Q: What surface does the binder cover on this target, an SCD domain-containing protein from Sauria?

A: A helical face of aromatic and aliphatic side chains, edged by glutamates. The structures are models, so every binding effect here is a prediction, not a measurement.

Q: The target is: SHFSMNRNLWNDIIPEIRAICIEEMGNWMRIYPDTFLNDSYLKYLGWMLYDKHPEVRLKCLQALQGIYSQKEVVCKMDLFSSRFKGVLQTIHCKF

The starting design, an 83-residue helical minibinder and our first reference, is: MTEEEKRELRADADARIRHLERRFPRIIRRAPPEHRAEIQRLVDEMIELLEQIKAATTKEEAIPLAPRKLEYVVELLEFALRN

Take D to Y at position 12 with R to E at 30. D12 touches target I31, and R30 target L9 and I13. Is this mutant predicted to bind better?

A: Yes, and it becomes the reference. Y12 keeps I31, adds target W28 and hydrogen-bonds to target N27, while E30 keeps only I13. The ring plausibly covers more surface, though either edit could be responsible.

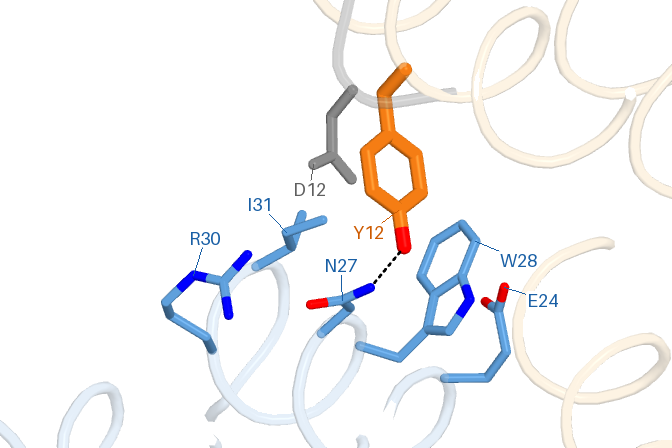
D to Y at 12 near target N27, W28 and I31, with the old side chain gray, the new orange and target residues blue. The close-ups each come from a single predicted structure, whose polar contacts are dashed; the text goes by what most predictions agree on, which may be fewer bonds.

Q: V73 rests on target C21, E24 and M25. Does V to T at position 73 leave binding unchanged?

A: Yes, predicted about unchanged, so the reference stays. T73 loses M25, but its similar shape may compensate.

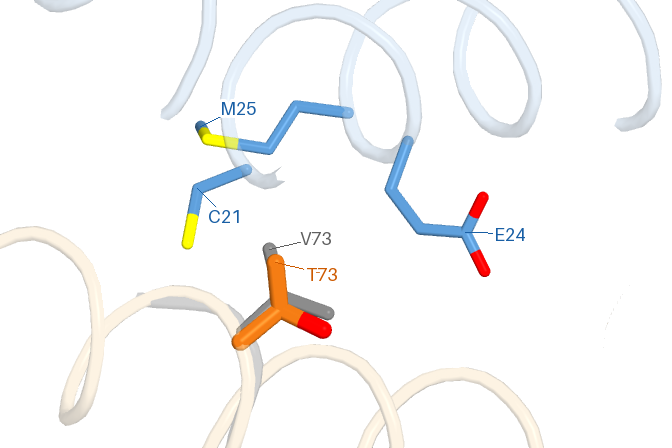
V to T at 73, with target C21, E24 and M25.

Q: A31 touches target W10, and A66 target W28 and F36. Would A to H at 31 with A to V at 66 hurt the grip?

A: Yes, predicted binding weakens greatly. H31 adds target I13 and I14 and V66 keeps its partners, but binder I39 and A80 lose contacts. Extra bulk may displace neighbors.

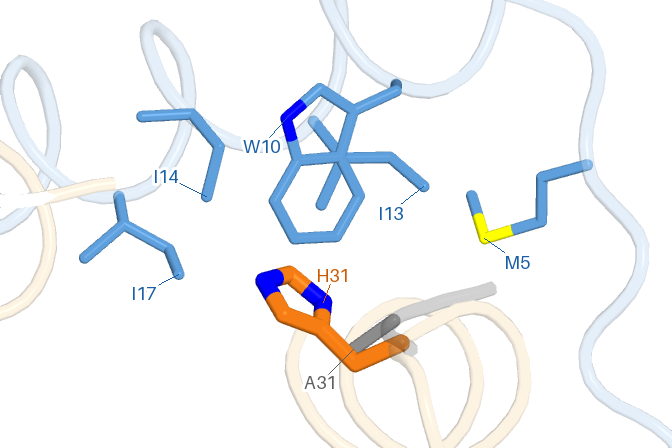
A to H at 31, with target W10, I13 and I14.

Q: L76 meets target I17 and C21, and L81 target R18 and M48. L to H at 76 with L to A at 81: good idea or bad?

A: Bad; predicted affinity drops. Neither replacement holds a steady contact, probably costing nonpolar packing.

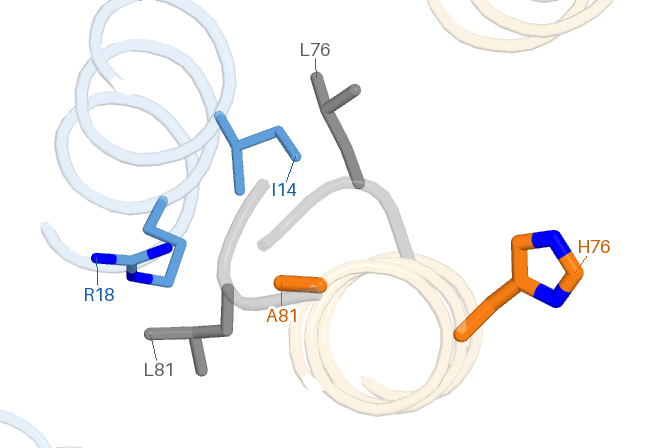
L to H at 76 and L to A at 81 near target I14 and R18, with the old binder laid onto the new pose.

Q: E30 touches target I13, and P32 target W10. Would E to W at 30 with P to I at 32 help or hurt?

A: Hurt, badly, in the model. W30 adds target N6 and L9, but I32 only grazes W10. Proline may have shaped this loop against the tryptophan.

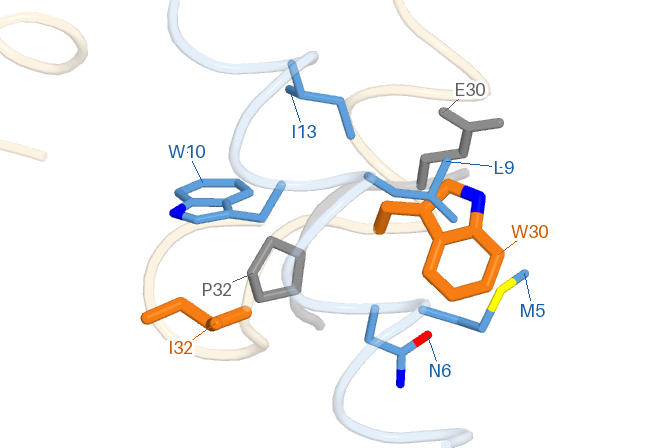
E to W at 30 and P to I at 32, with target N6, L9, W10 and I13.

Q: I27 lies against target I13, E16 and I17, and A31 against target W10. What follows from I to V at 27 with A to S at 31?

A: Decline, as predicted. Both keep their partners, so the contacts don't explain it.

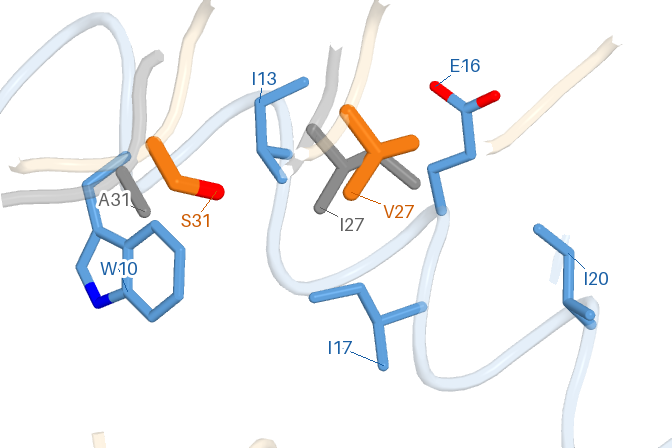
I to V at 27 and A to S at 31, with target W10, I13, E16 and I17.

Q: R23 touches target I20 and forms salt bridges with target E16 and E55; L76 sits on target I17 and C21. Is R to I at 23 with L to D at 76 predicted to bind better?

A: No, far worse, with no reliable bound arrangement. Removing salt bridges and burying a charge could each contribute.

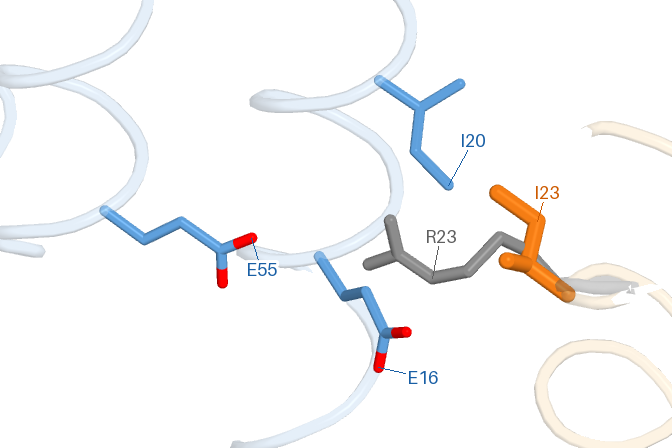
R to I at 23 near target E16, I20 and E55, with the mutant laid onto the earlier pose.

Q: R29 has no lasting target contact, while L76 has I17 and C21. Does R to Q at 29 with L to Y at 76 leave binding unchanged?

A: No, predicted binding falls sharply, and the binder's placement is uncertain. Tyrosine may not fit leucine's space, though the edits aren't separated.

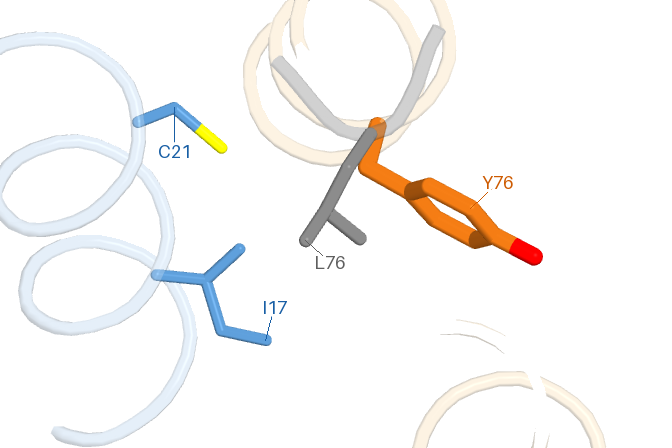
L to Y at 76, with target I17 and C21.

Q: R16 forms salt bridges with target E23 and E24; H19 grazes target I20 and E23. Would R to H at 16 with H to W at 19 hurt the grip?

A: Yes, it is expected to weaken. H16 hydrogen-bonds to E24 and W19 leans on I20, which probably cannot replace the charge pairing.

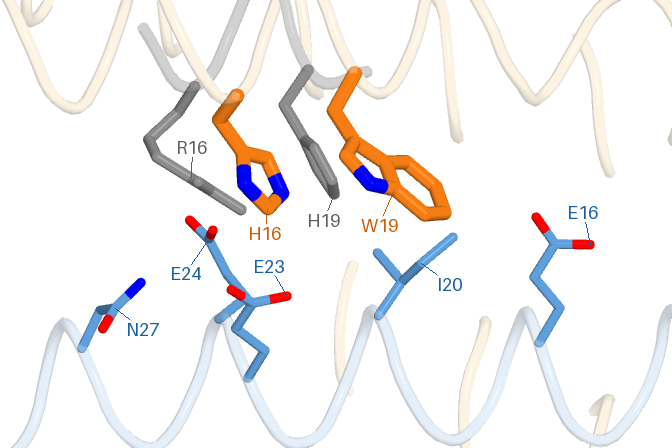
R to H at 16 and H to W at 19, with target I20, E23 and E24.

Q: F24 touches target I20, and L70 target M25, W28, F36 and Y41. F to T at 24 with L to V at 70: good idea or bad?

A: Bad; predicted affinity plunges, and no dependable pose emerges. Shrinking both may leave gaps in the interface or the binder's core.

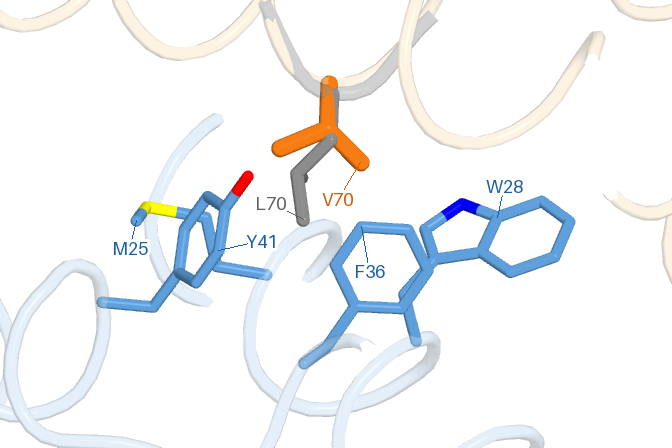
L to V at 70, with target M25, W28, F36 and Y41.

Q: N83, the binder's last residue, just brushes target W10 and I14. Would N to Q at 83 help or hurt?

A: Help, the model says, and this becomes the reference. Q83 settles against both, probably because its extra methylene supplies the reach.

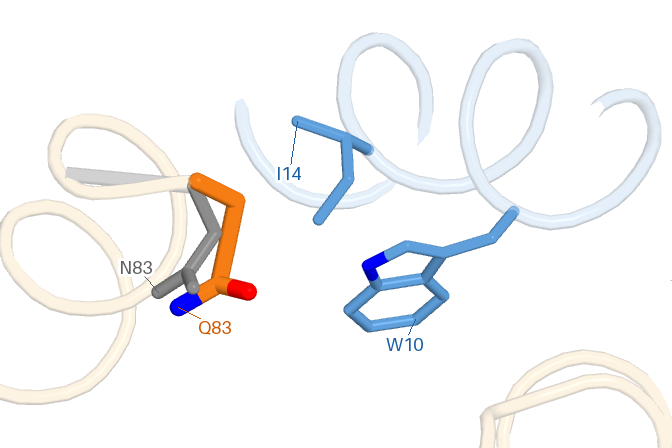
N to Q at 83, with target W10 and I14.

Q: I63 touches target Y32, and L77 target R18, C21, M25 and Y44. What follows from I to Y at 63 with L to V at 77?

A: Decline, and a large one is predicted. Y63 gains a hydrogen bond to target T35, but V77 loses R18. Valine may underfill that site.

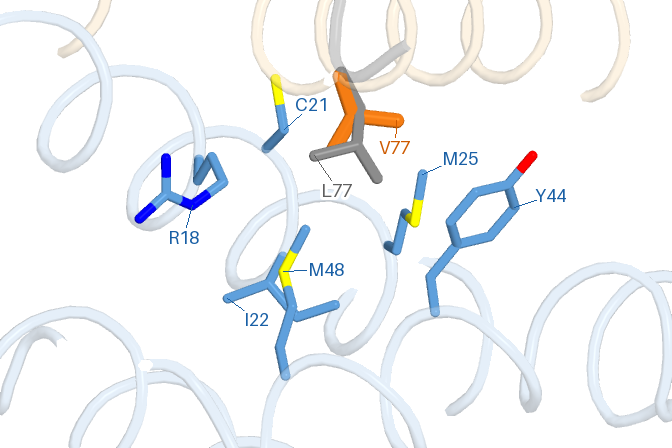
L to V at 77, with target R18, C21, M25 and Y44.

Q: Is L to K at 76 alone, replacing the leucine on target I17 and C21, predicted to bind better?

A: No, far worse, without a trustworthy pose. This isolates position 76. Alongside the histidine, aspartate and tyrosine mutants, it suggests the site needs a compact, nonpolar side chain.

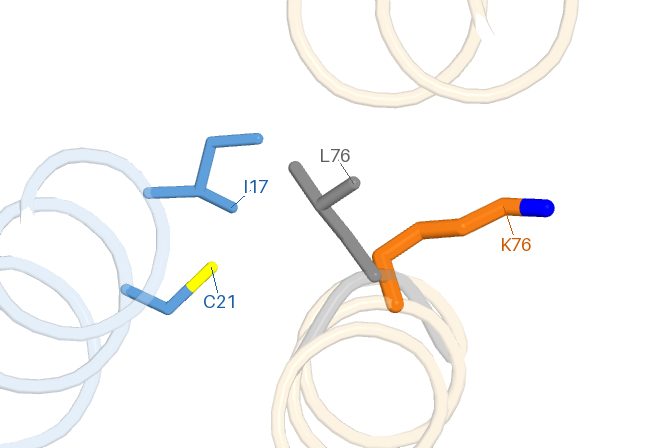
L to K at 76, with target I17 and C21.

Q: E34 makes no steady target contact. Does E to N at 34 leave binding unchanged?

A: Yes, predicted comparable, and the reference stays. N34 makes none either, so the position probably matters little.

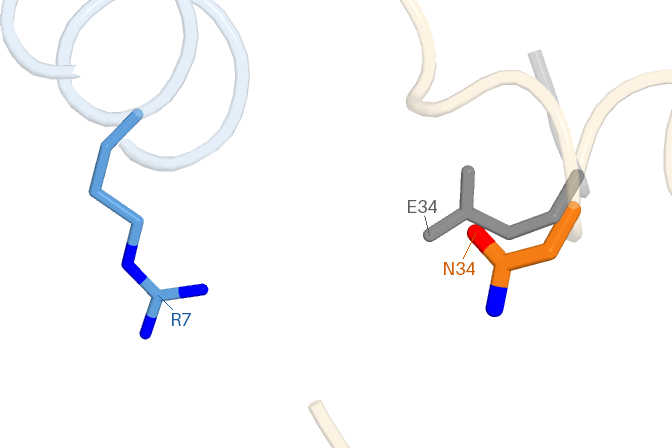
E to N at 34, with target R7.

Q: R16 pairs with target E23 and E24, and F79 touches target W10. Would R to L at 16 with F to Y at 79 hurt the grip?

A: Yes, modelled binding weakens. L16 merely touches E24, and Y79 lets go of W10. As with histidine at 16, the missing salt bridges may matter.

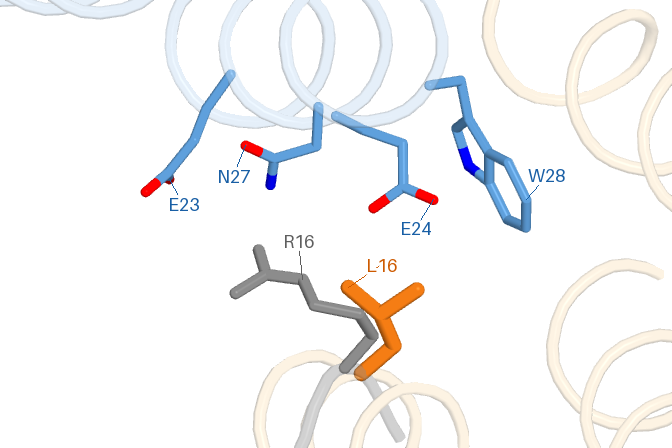
R to L at 16, with target E23 and E24.

Q: A66 faces target W28 and F36, and F79 target W10. A to Y at 66 with F to E at 79: good idea or bad?

A: Bad; computed affinity drops steeply. Y66 adds a hydrogen bond to target Y32, but E79 leaves W10, and binder I53 and L70 lose W28. Like valine, tyrosine may crowd position 66.

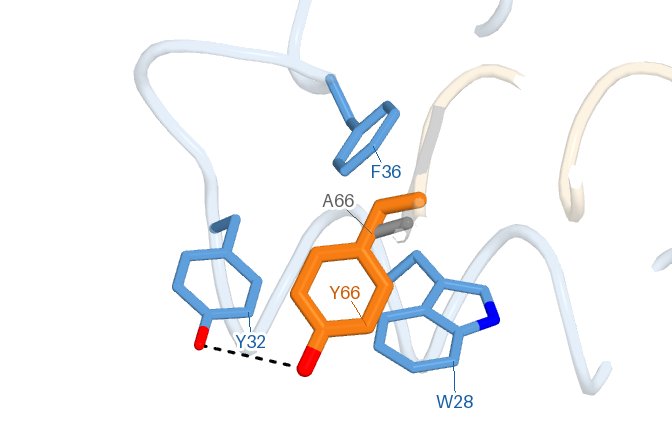
A to Y at 66, with target W28, Y32 and F36.

Q: L70 meets target M25, W28, F36 and Y41, and A80 target I17. Would L to Q at 70 with A to I at 80 help or hurt?

A: Neither is predicted, so the reference stays. Q70 loses M25 and Y41, while I80 gains target W10 and I14. These may cancel.

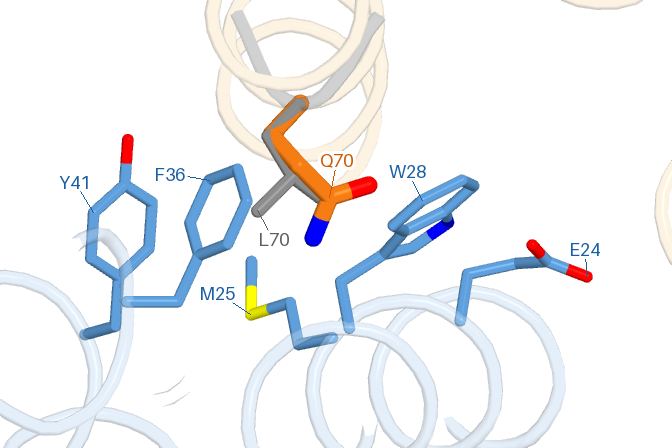
L to Q at 70, with target M25, W28, F36 and Y41.

Q: E30 touches target I13, and L77 target R18, C21, M25 and Y44. What follows from E to K at 30 with L to I at 77?

A: Decline, predicted to be steep. K30 keeps I13, but I77 loses R18 and M25. Like valine, isoleucine branches near the backbone and may fit poorly, though the charge reversal could contribute.

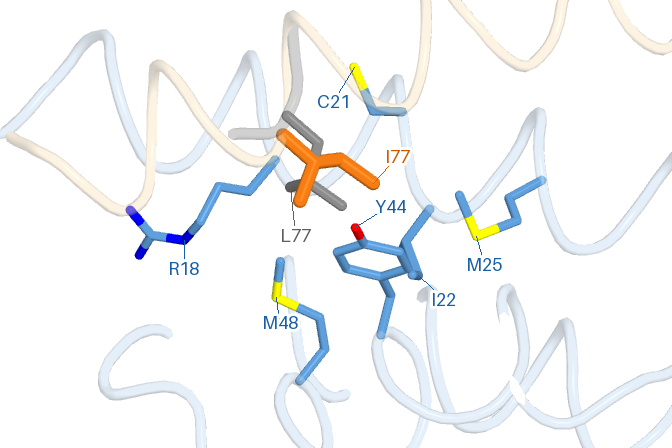
L to I at 77, with target R18, C21, M25 and Y44.

Q: P67 touches target F36, and V74 target Y41 and Y44. Is P to A at 67 with V to T at 74 predicted to bind better?

A: Yes, and it becomes the reference. A67 keeps F36, T74 trades Y41 for target M25, and binder K59 reaches target Y32. Removing proline may relax the third helix, but neither edit is tested alone.

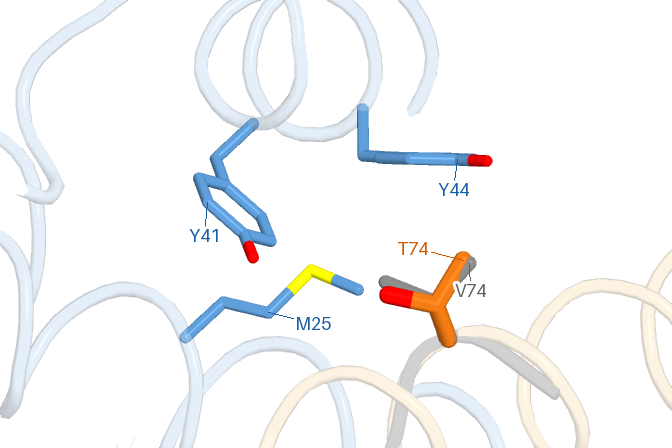
V to T at 74, with target M25, Y41 and Y44.

Q: Which design is best overall?

A: That last one, confidently modelled and predicted to bind far better than the start. It carries Y12, E30, A67, T74 and Q83: MTEEEKRELRAYADARIRHLERRFPRIIREAPPEHRAEIQRLVDEMIELLEQIKAATTKEEAIPLAARKLEYVTELLEFALRQ

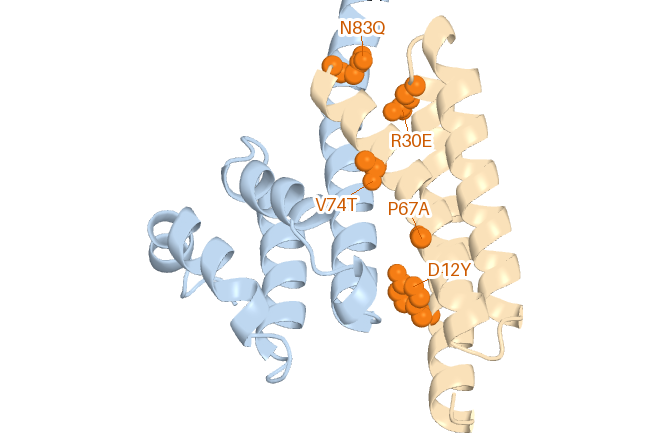
The final complex, target pale blue and binder pale orange, with changed side chains as orange spheres.

Q: What does this target want from a binder?

A: The predictions favor a nonpolar third helix, with leucine at 76 against target I17 and C21, and at 77 against target R18, C21, M25 and Y44. They also favor glutamine at 83 reaching target W10 and I14.

Paired edits give less certain support to arginines at 16 and 23 facing the target's glutamates, tyrosine at 12 by target N27 and W28, alanine at 31 and 66, and proline at 32. They count against bulk at 31 or 66 and valine or isoleucine at 77, but the clearest thing to avoid is a charge at 76.